The starting design is a 123-residue nanobody set against a winged helix-turn-helix transcriptional regulator from Streptomyces. All structures and outcomes described here are computed predictions, untested by experiment.

Target: MIGRRWTGSVVQAAGQGARRFSEYRAMIEGISDRLLSQRLKELEAAGLIDRAVVPSTPVQILYQLTPDGQALVDALLPLAQWSQRRSGYRGGSRLPAA

Starting design: EVQLVESGGGLVKPGGSLRLSCAASGRTISNALLAWFRQAPGKEREFVSAINSRDRTYYADSVKGRFTISRDNAKNSLYLQMNSLRAEDTAVYYCAAQDSRYPYGLDVEFPYWGQGTLVTVSS

Structure prediction before any mutation:
Amino acid sequence: MIGRRWTGSVVQAAGQGARRFSEYRAMIEGISDRLLSQRLKELEAAGLIDRAVVPSTPVQILYQLTPDGQALVDALLPLAQWSQRRSGYRGGSRLPAA
Amino acid sequence: EVQLVESGGGLVKPGGSLRLSCAASGRTISNALLAWFRQAPGKEREFVSAINSRDRTYYADSVKGRFTISRDNAKNSLYLQMNSLRAEDTAVYYCAAQDSRYPYGLDVEFPYWGQGTLVTVSS
């Protein structure tokens, strides 16, 4: 699921505060409405995002991380940081294991 | 082809209780976002309550603490328990659904609606 095209981007956008469909779309360059809808449905079925309702006029429907979804975002942060340090190191000045 | 049918409306005195039911047919609603709306005479339709596929519940401030939404996936049904009813609660109550086939994020929030059930709160 997480390895599917765009799924990581949707999860990352949710972690950065996206809630409304339009916010996800604005944060994820190149994703179609159909594909964004499909990824949100998949994430909801997996229990990582759910639909929340703001009782405004008109009613707003938000797509936000569940506690499990937030745990996933939190777990991915160290991996992203490790990958970034490794990229910077690999572009660095040393070859030996020292 | 989801069909929603409300029942349980009627006349009730202030302070009374009613339980509304919404039977769904055609498709299962277990993964749906389900809601109750109401429309009083001369007013716009307003949100009352919703329950999502994870059973998280949401209420308008005007009904919070008095109304309880629930679902029974085995009976493919949605319920609204209304307690401590007030004259202001007089309205036609509608069941609405956004199921898994409906594309998320389109301008239409709920594509499926019942025909409504009348609740009258009067002394």

Residues are numbered sequentially along each chain, not by an antibody scheme. The binder's Leu33 in CDR1, Ala50 and Tyr58 in CDR2, and framework Phe47 gather around Val53 on a target strand, while Phe37 and Phe47 cover target Val59 in a loop. From CDR3, Tyr104 lies among the target's Phe21, Ser37, Leu40, Lys41, Arg51 and Tyr63 and hydrogen-bonds to Glu44. Target Arg51 also makes hydrogen bonds with binder Asn31, Asn52 and Gln98. Every swap is in the binder, and each design is compared with its parent, the best design so far.

The first design pairs R101F with Y104W in CDR3. Arg101 only grazes target Lys41, whereas Tyr104 has the broad contacts just described. The pair is predicted to be strongly deleterious, leaving no reliable pose. Tryptophan may be too bulky for the tyrosine's site and lacks its hydroxyl, but the two swaps cannot be judged separately.

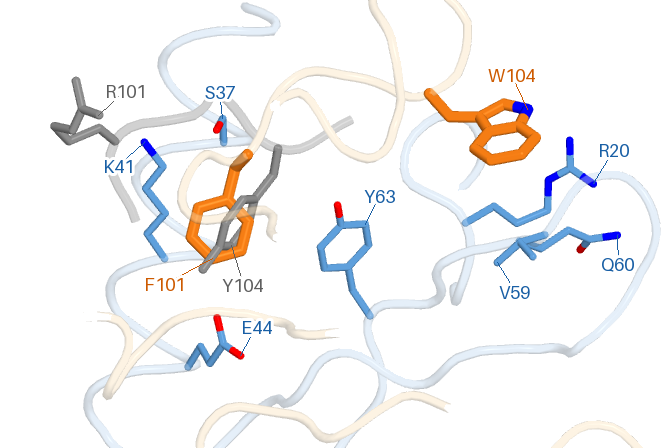
R101F and Y104W on the parent's pose, with old side chains gray, new ones orange, and target residues including Ser37, Lys41 and Glu44 blue. These views use one predicted model apiece and draw its polar contacts as dashes; the description keeps to bonds found in a majority of the models.

In CDR2, A50V and Y58N change two residues that rest on target Val53, with Tyr58 also covering Ala52. This design too is predicted to be highly deleterious. The binder cannot be placed with confidence, perhaps because valine crowds the strand, asparagine gives up the ring's packing, or both.

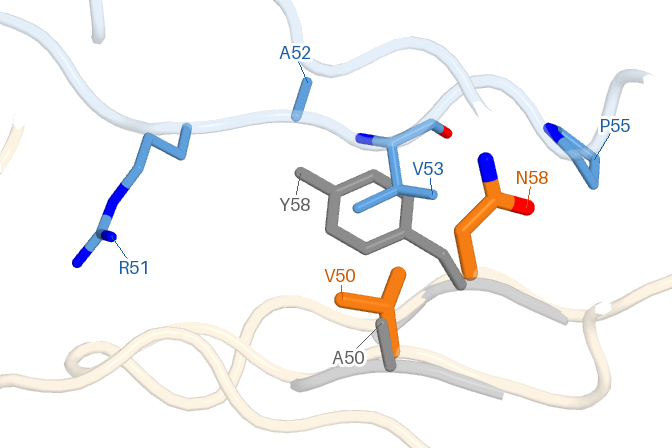
A50V and Y58N on the parent's pose, beside target Ala52, Val53 and Pro55.

N52S shortens the CDR2 asparagine that hydrogen-bonds to the backbone of target Arg51. Modest as the swap looks, its predicted effect is severely deleterious, and no dependable complex emerges. Serine is still polar, but probably cannot reach a backbone partner held in a strand.

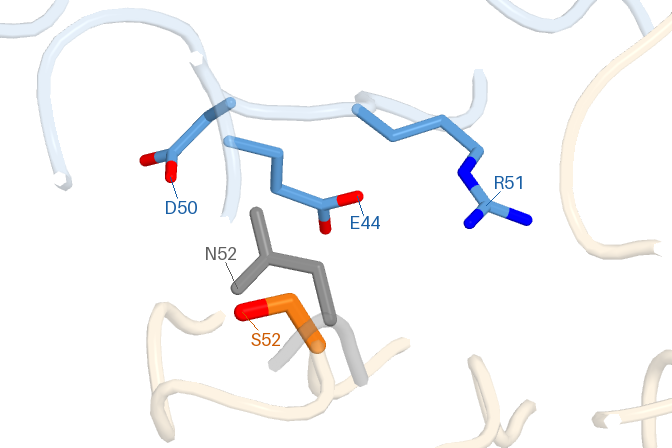
N52S with target Glu44, Asp50 and Arg51.

N31Q in CDR1 comes with Q98D in CDR3. Both old residues hydrogen-bond to target Arg51 through their backbones, and Gln98 uses its side chain as well. The combination is predicted to be beneficial and becomes the parent. Gln31 keeps the backbone bond, while Asp98 forms a salt bridge with Arg51. Charge pairing is the likelier source of the gain, although neither swap is made alone.

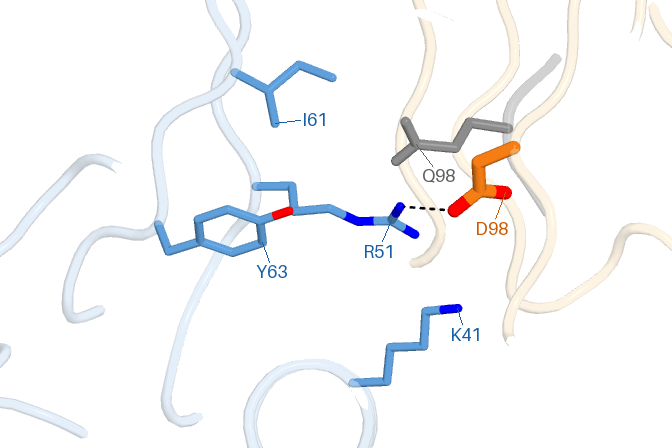
Q98D among target Lys41, Arg51, Ile61 and Tyr63.

D98K reverses the charge of the aspartate now paired with target Arg51. The prediction is strongly deleterious, with no settled pose. Lysine cannot keep the salt bridge and would presumably be repelled by the arginine.

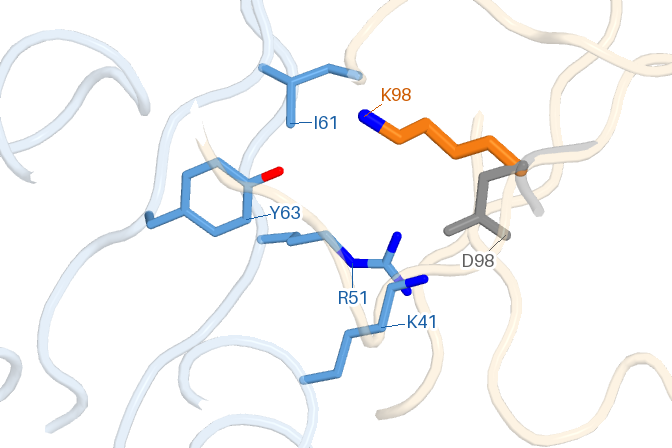
D98K on the parent's pose, near target Lys41, Arg51 and Tyr63.

A50L enlarges the CDR2 alanine lying against target Val53. It is predicted to be highly deleterious, and the binder's placement becomes uncertain. Leucine is a reasonable chemical partner for valine, so the trouble is probably lack of room, which would also fit the earlier design containing A50V.

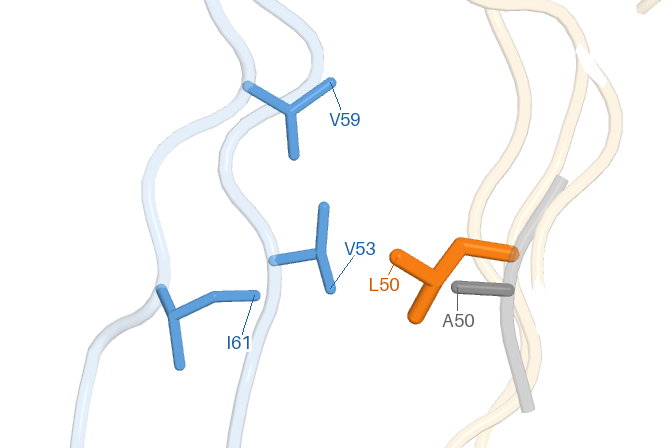
A50L with target Val53, Val59 and Ile61.

The next design introduces two tyrosines, L33Y in CDR1 and D99Y in CDR3. In the parent, Leu33 sits against target Val53 and Ile61, and the backbone of Asp99 hydrogen-bonds to target Lys41. Together the swaps are predicted to be severely deleterious. There is no trustworthy pose to inspect, but either ring could crowd the interface, and losing a negative charge near the lysine may also count.

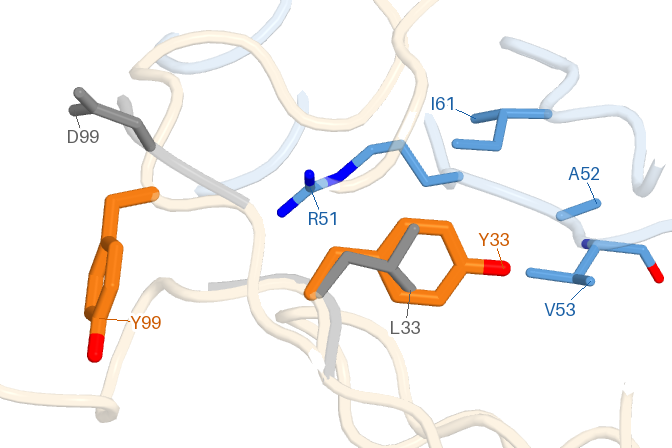
L33Y and D99Y on the parent's pose, with target Arg51, Val53 and Ile61.

S100L and E109N both fall in CDR3. Ser100 contacts target Lys41 and bonds to it through the binder backbone, while Glu109 only brushes target Val59 and Ile61. The result is predicted to be neutral, so the parent stays. Leu100 leans on Lys41 and Arg51 without the hydrogen bond, and Asn109 gains one to the backbone of Val59. These gains and losses may simply cancel.

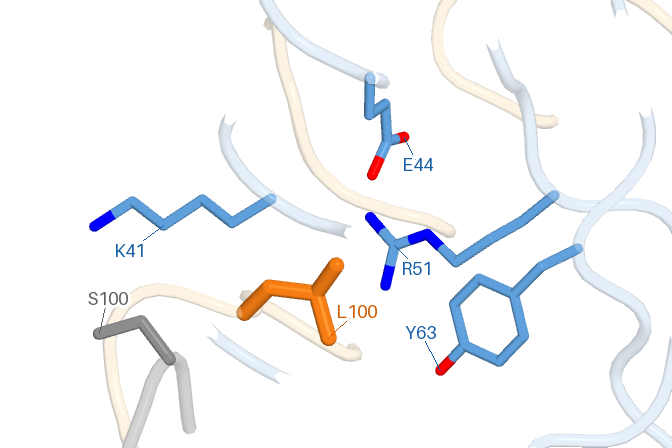
S100L beside target Lys41, Glu44 and Arg51.

Y102P replaces a CDR3 tyrosine that makes only glancing contact with target Ser37 and Lys41. This swap is also predicted to be neutral and is not kept. Pro102 meets target Arg34, binder Arg54 settles against target Asp50 and Thr66, and binder Ser100 hydrogen-bonds to target Arg51. The added contacts bring no net advantage, but the ring at 102 seems dispensable in this parent.

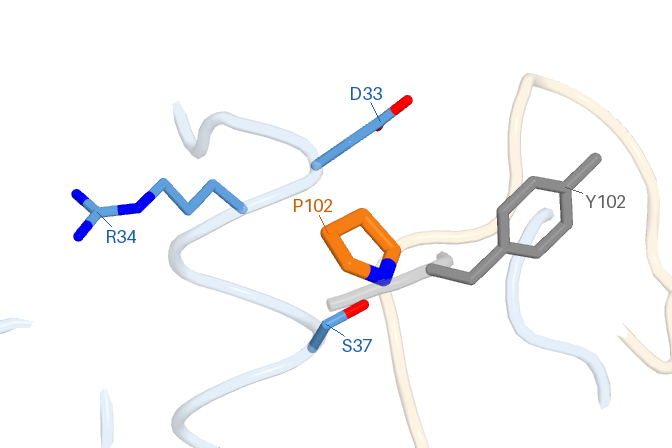
Y102P with target Asp33, Arg34 and Ser37.

D98Y and Y104A add a ring at one CDR3 position and remove one at another. Asp98 holds the salt bridge to target Arg51, while Tyr104, as modelled in this parent, lies only loosely against target Phe21, Ser37 and Lys41. The design is predicted to be deleterious. Tyr98 rests on Arg51 and bonds to it through the binder backbone, and Ala104 tucks against Phe21 and Ser37. The lost charge pair, the smaller side chain at 104, or both could be responsible.

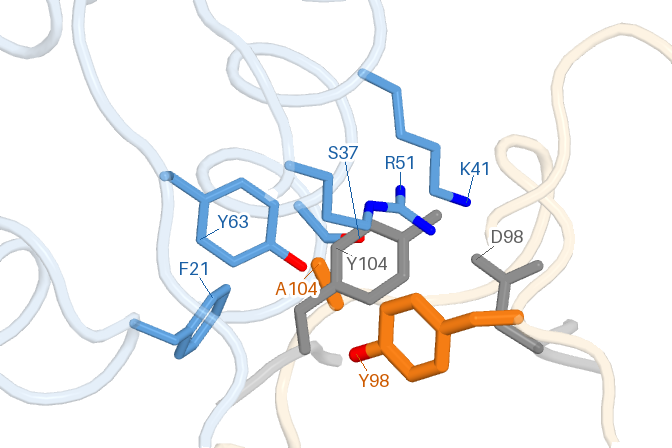
D98Y and Y104A with target Phe21, Ser37 and Arg51.

Back in CDR2, N52Q lengthens the asparagine bonded to the backbone of target Arg51, and R54W replaces an arginine that here lies against target Gly47. A strongly deleterious effect is predicted, without a credible pose. Taken with N52S, this suggests that position 52 needs asparagine's exact reach, though the bulky tryptophan could equally be the cause.

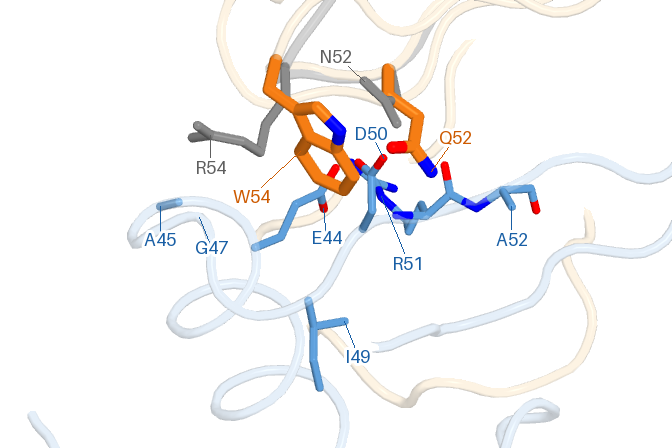
N52Q and R54W on the parent's pose, near target Gly47, Asp50 and Arg51.

L106D puts an acid in place of a CDR3 leucine that has no consistent contact with the target. It is predicted to be strongly beneficial and is carried forward. Asp106 lies against target Arg20, forming a salt bridge and a hydrogen bond from its own backbone. Its side chain bonds to the backbones of target Phe21 and Ser22 and to the Ser22 hydroxyl, and its backbone pairs with that of target Ile61. Backbone NH groups are exposed at the start of a helix, so the carboxylate probably caps this one as leucine cannot. Elsewhere, binder Arg54 gains contact with Asp50 and Thr66, and Tyr104 with Phe21, while binder Gln31 lets go of Arg51 and Leu33 of Ile61.

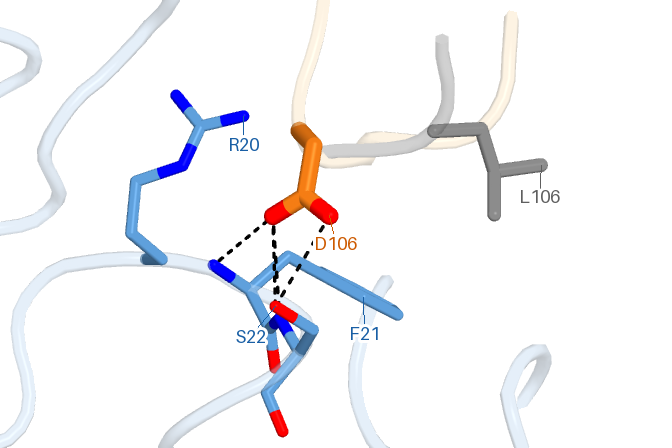
L106D with target Arg20, Phe21 and Ser22.

D107Y changes the neighbouring aspartate, which forms a salt bridge with target Arg20 and touches Pro58. The swap is predicted to be beneficial, making this design the parent. Tyr107 spreads across target Pro58, Val59 and Gln60, and binder Asp106 also loses its packing and salt bridge with Arg20. Covering this stretch with a ring is apparently worth more than those charge pairs, which may be weakened by exposure to water.

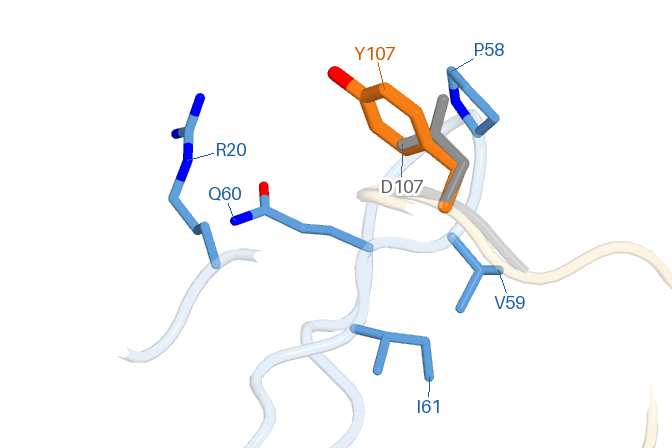
D107Y beside target Arg20, Pro58, Val59 and Gln60.

Y59L alters a CDR2 tyrosine that just skims target Pro55. The predicted effect is neutral, and the parent is retained. Leucine makes the same faint contact, suggesting that this position is peripheral.

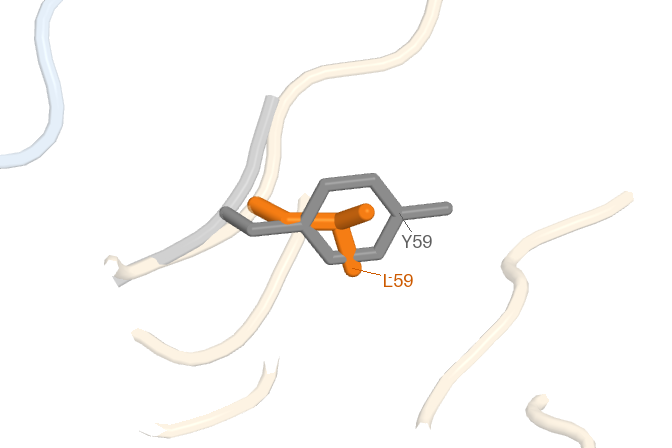
Y59L, with no target residue near enough to be drawn.

L33Y now appears alongside Y102F. In this parent, Leu33 rests on target Val53 and the backbone of Tyr102 hydrogen-bonds to target Lys41. The design is predicted to be highly deleterious. Tyr33 contacts target Arg51 and Val53, while Phe102 makes no lasting contact. In CDR2, Ala50 leaves Val53 and Asn52 loses its bonds to target Asp50 and Arg51, although Arg54 and Tyr58 gain bonds to the target backbone at Ala45 and Arg51, respectively. A ring at 33 plausibly displaces CDR2, which would fit both designs containing it, but neither isolates that swap.

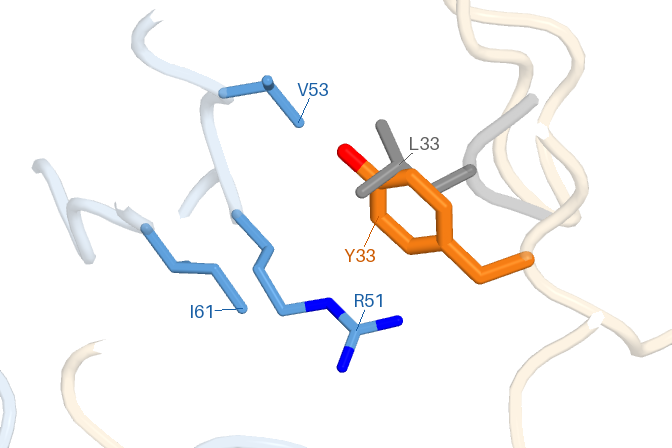
L33Y with target Arg51, Val53 and Ile61.

P103A replaces a CDR3 proline in light contact with target Ser37 and Lys41. It is predicted to be deleterious. Alanine touches the same residues just as lightly, so the contacts do not explain the result. Proline may help hold the loop in shape beside Tyr104.

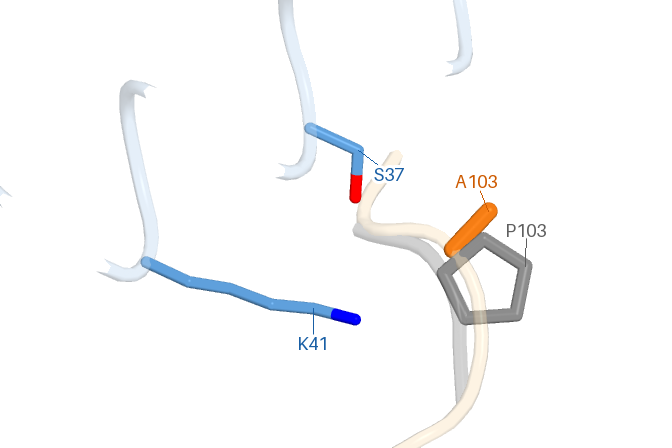
P103A near target Ser37 and Lys41.

The best design overall carries N31Q, Q98D, L106D and D107Y. It is predicted to be far better than the start, with a confidently modelled interface.

Final design: EVQLVESGGGLVKPGGSLRLSCAASGRTISQALLAWFRQAPGKEREFVSAINSRDRTYYADSVKGRFTISRDNAKNSLYLQMNSLRAEDTAVYYCAADDSRYPYGDYVEFPYWGQGTLVTVSS

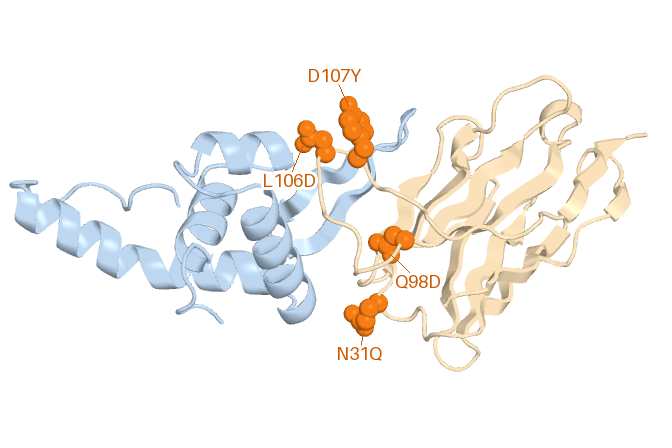
The whole final complex, with the target pale blue, the binder pale orange and side chains that differ from the start as orange spheres.

The predictions favor a binder whose CDR3 places acids at two sites: Asp98 opposite target Arg51, and Asp106 at the start of the target helix bearing Phe21 and Ser22. The second has the clearer support, since it brings a large gain alone. At 107, tyrosine lying over target Pro58 to Gln60 is preferred to another acid. Binder Tyr104 fills the site between target Phe21, Leu40, Lys41 and Tyr63 while bonding to Glu44 and Arg51, and is best kept along with Pro103. The CDR3 backbone contributes too, with hydrogen bonds to target Ser37, Lys41, Val59, Ile61 and Tyr63.

Around target Val53 and Val59, the predictions favor close nonpolar packing from binder Leu33, Phe37, Phe47, Tyr58, Val108 and a small Ala50. Beside that patch, binder Asn52 reaches the Arg51 backbone and Arg54 pairs with target Asp50. Binder positions 59, 100, 102 and 109 appear more tolerant, at least of the swaps in the neutral designs. The clearest things to avoid are a positive charge at 98, bulk at 50 and a shorter side chain at 52. Tyrosine at 33, glutamine at 52 and replacements for Tyr104 also look unfavorable, though that evidence comes only from paired swaps.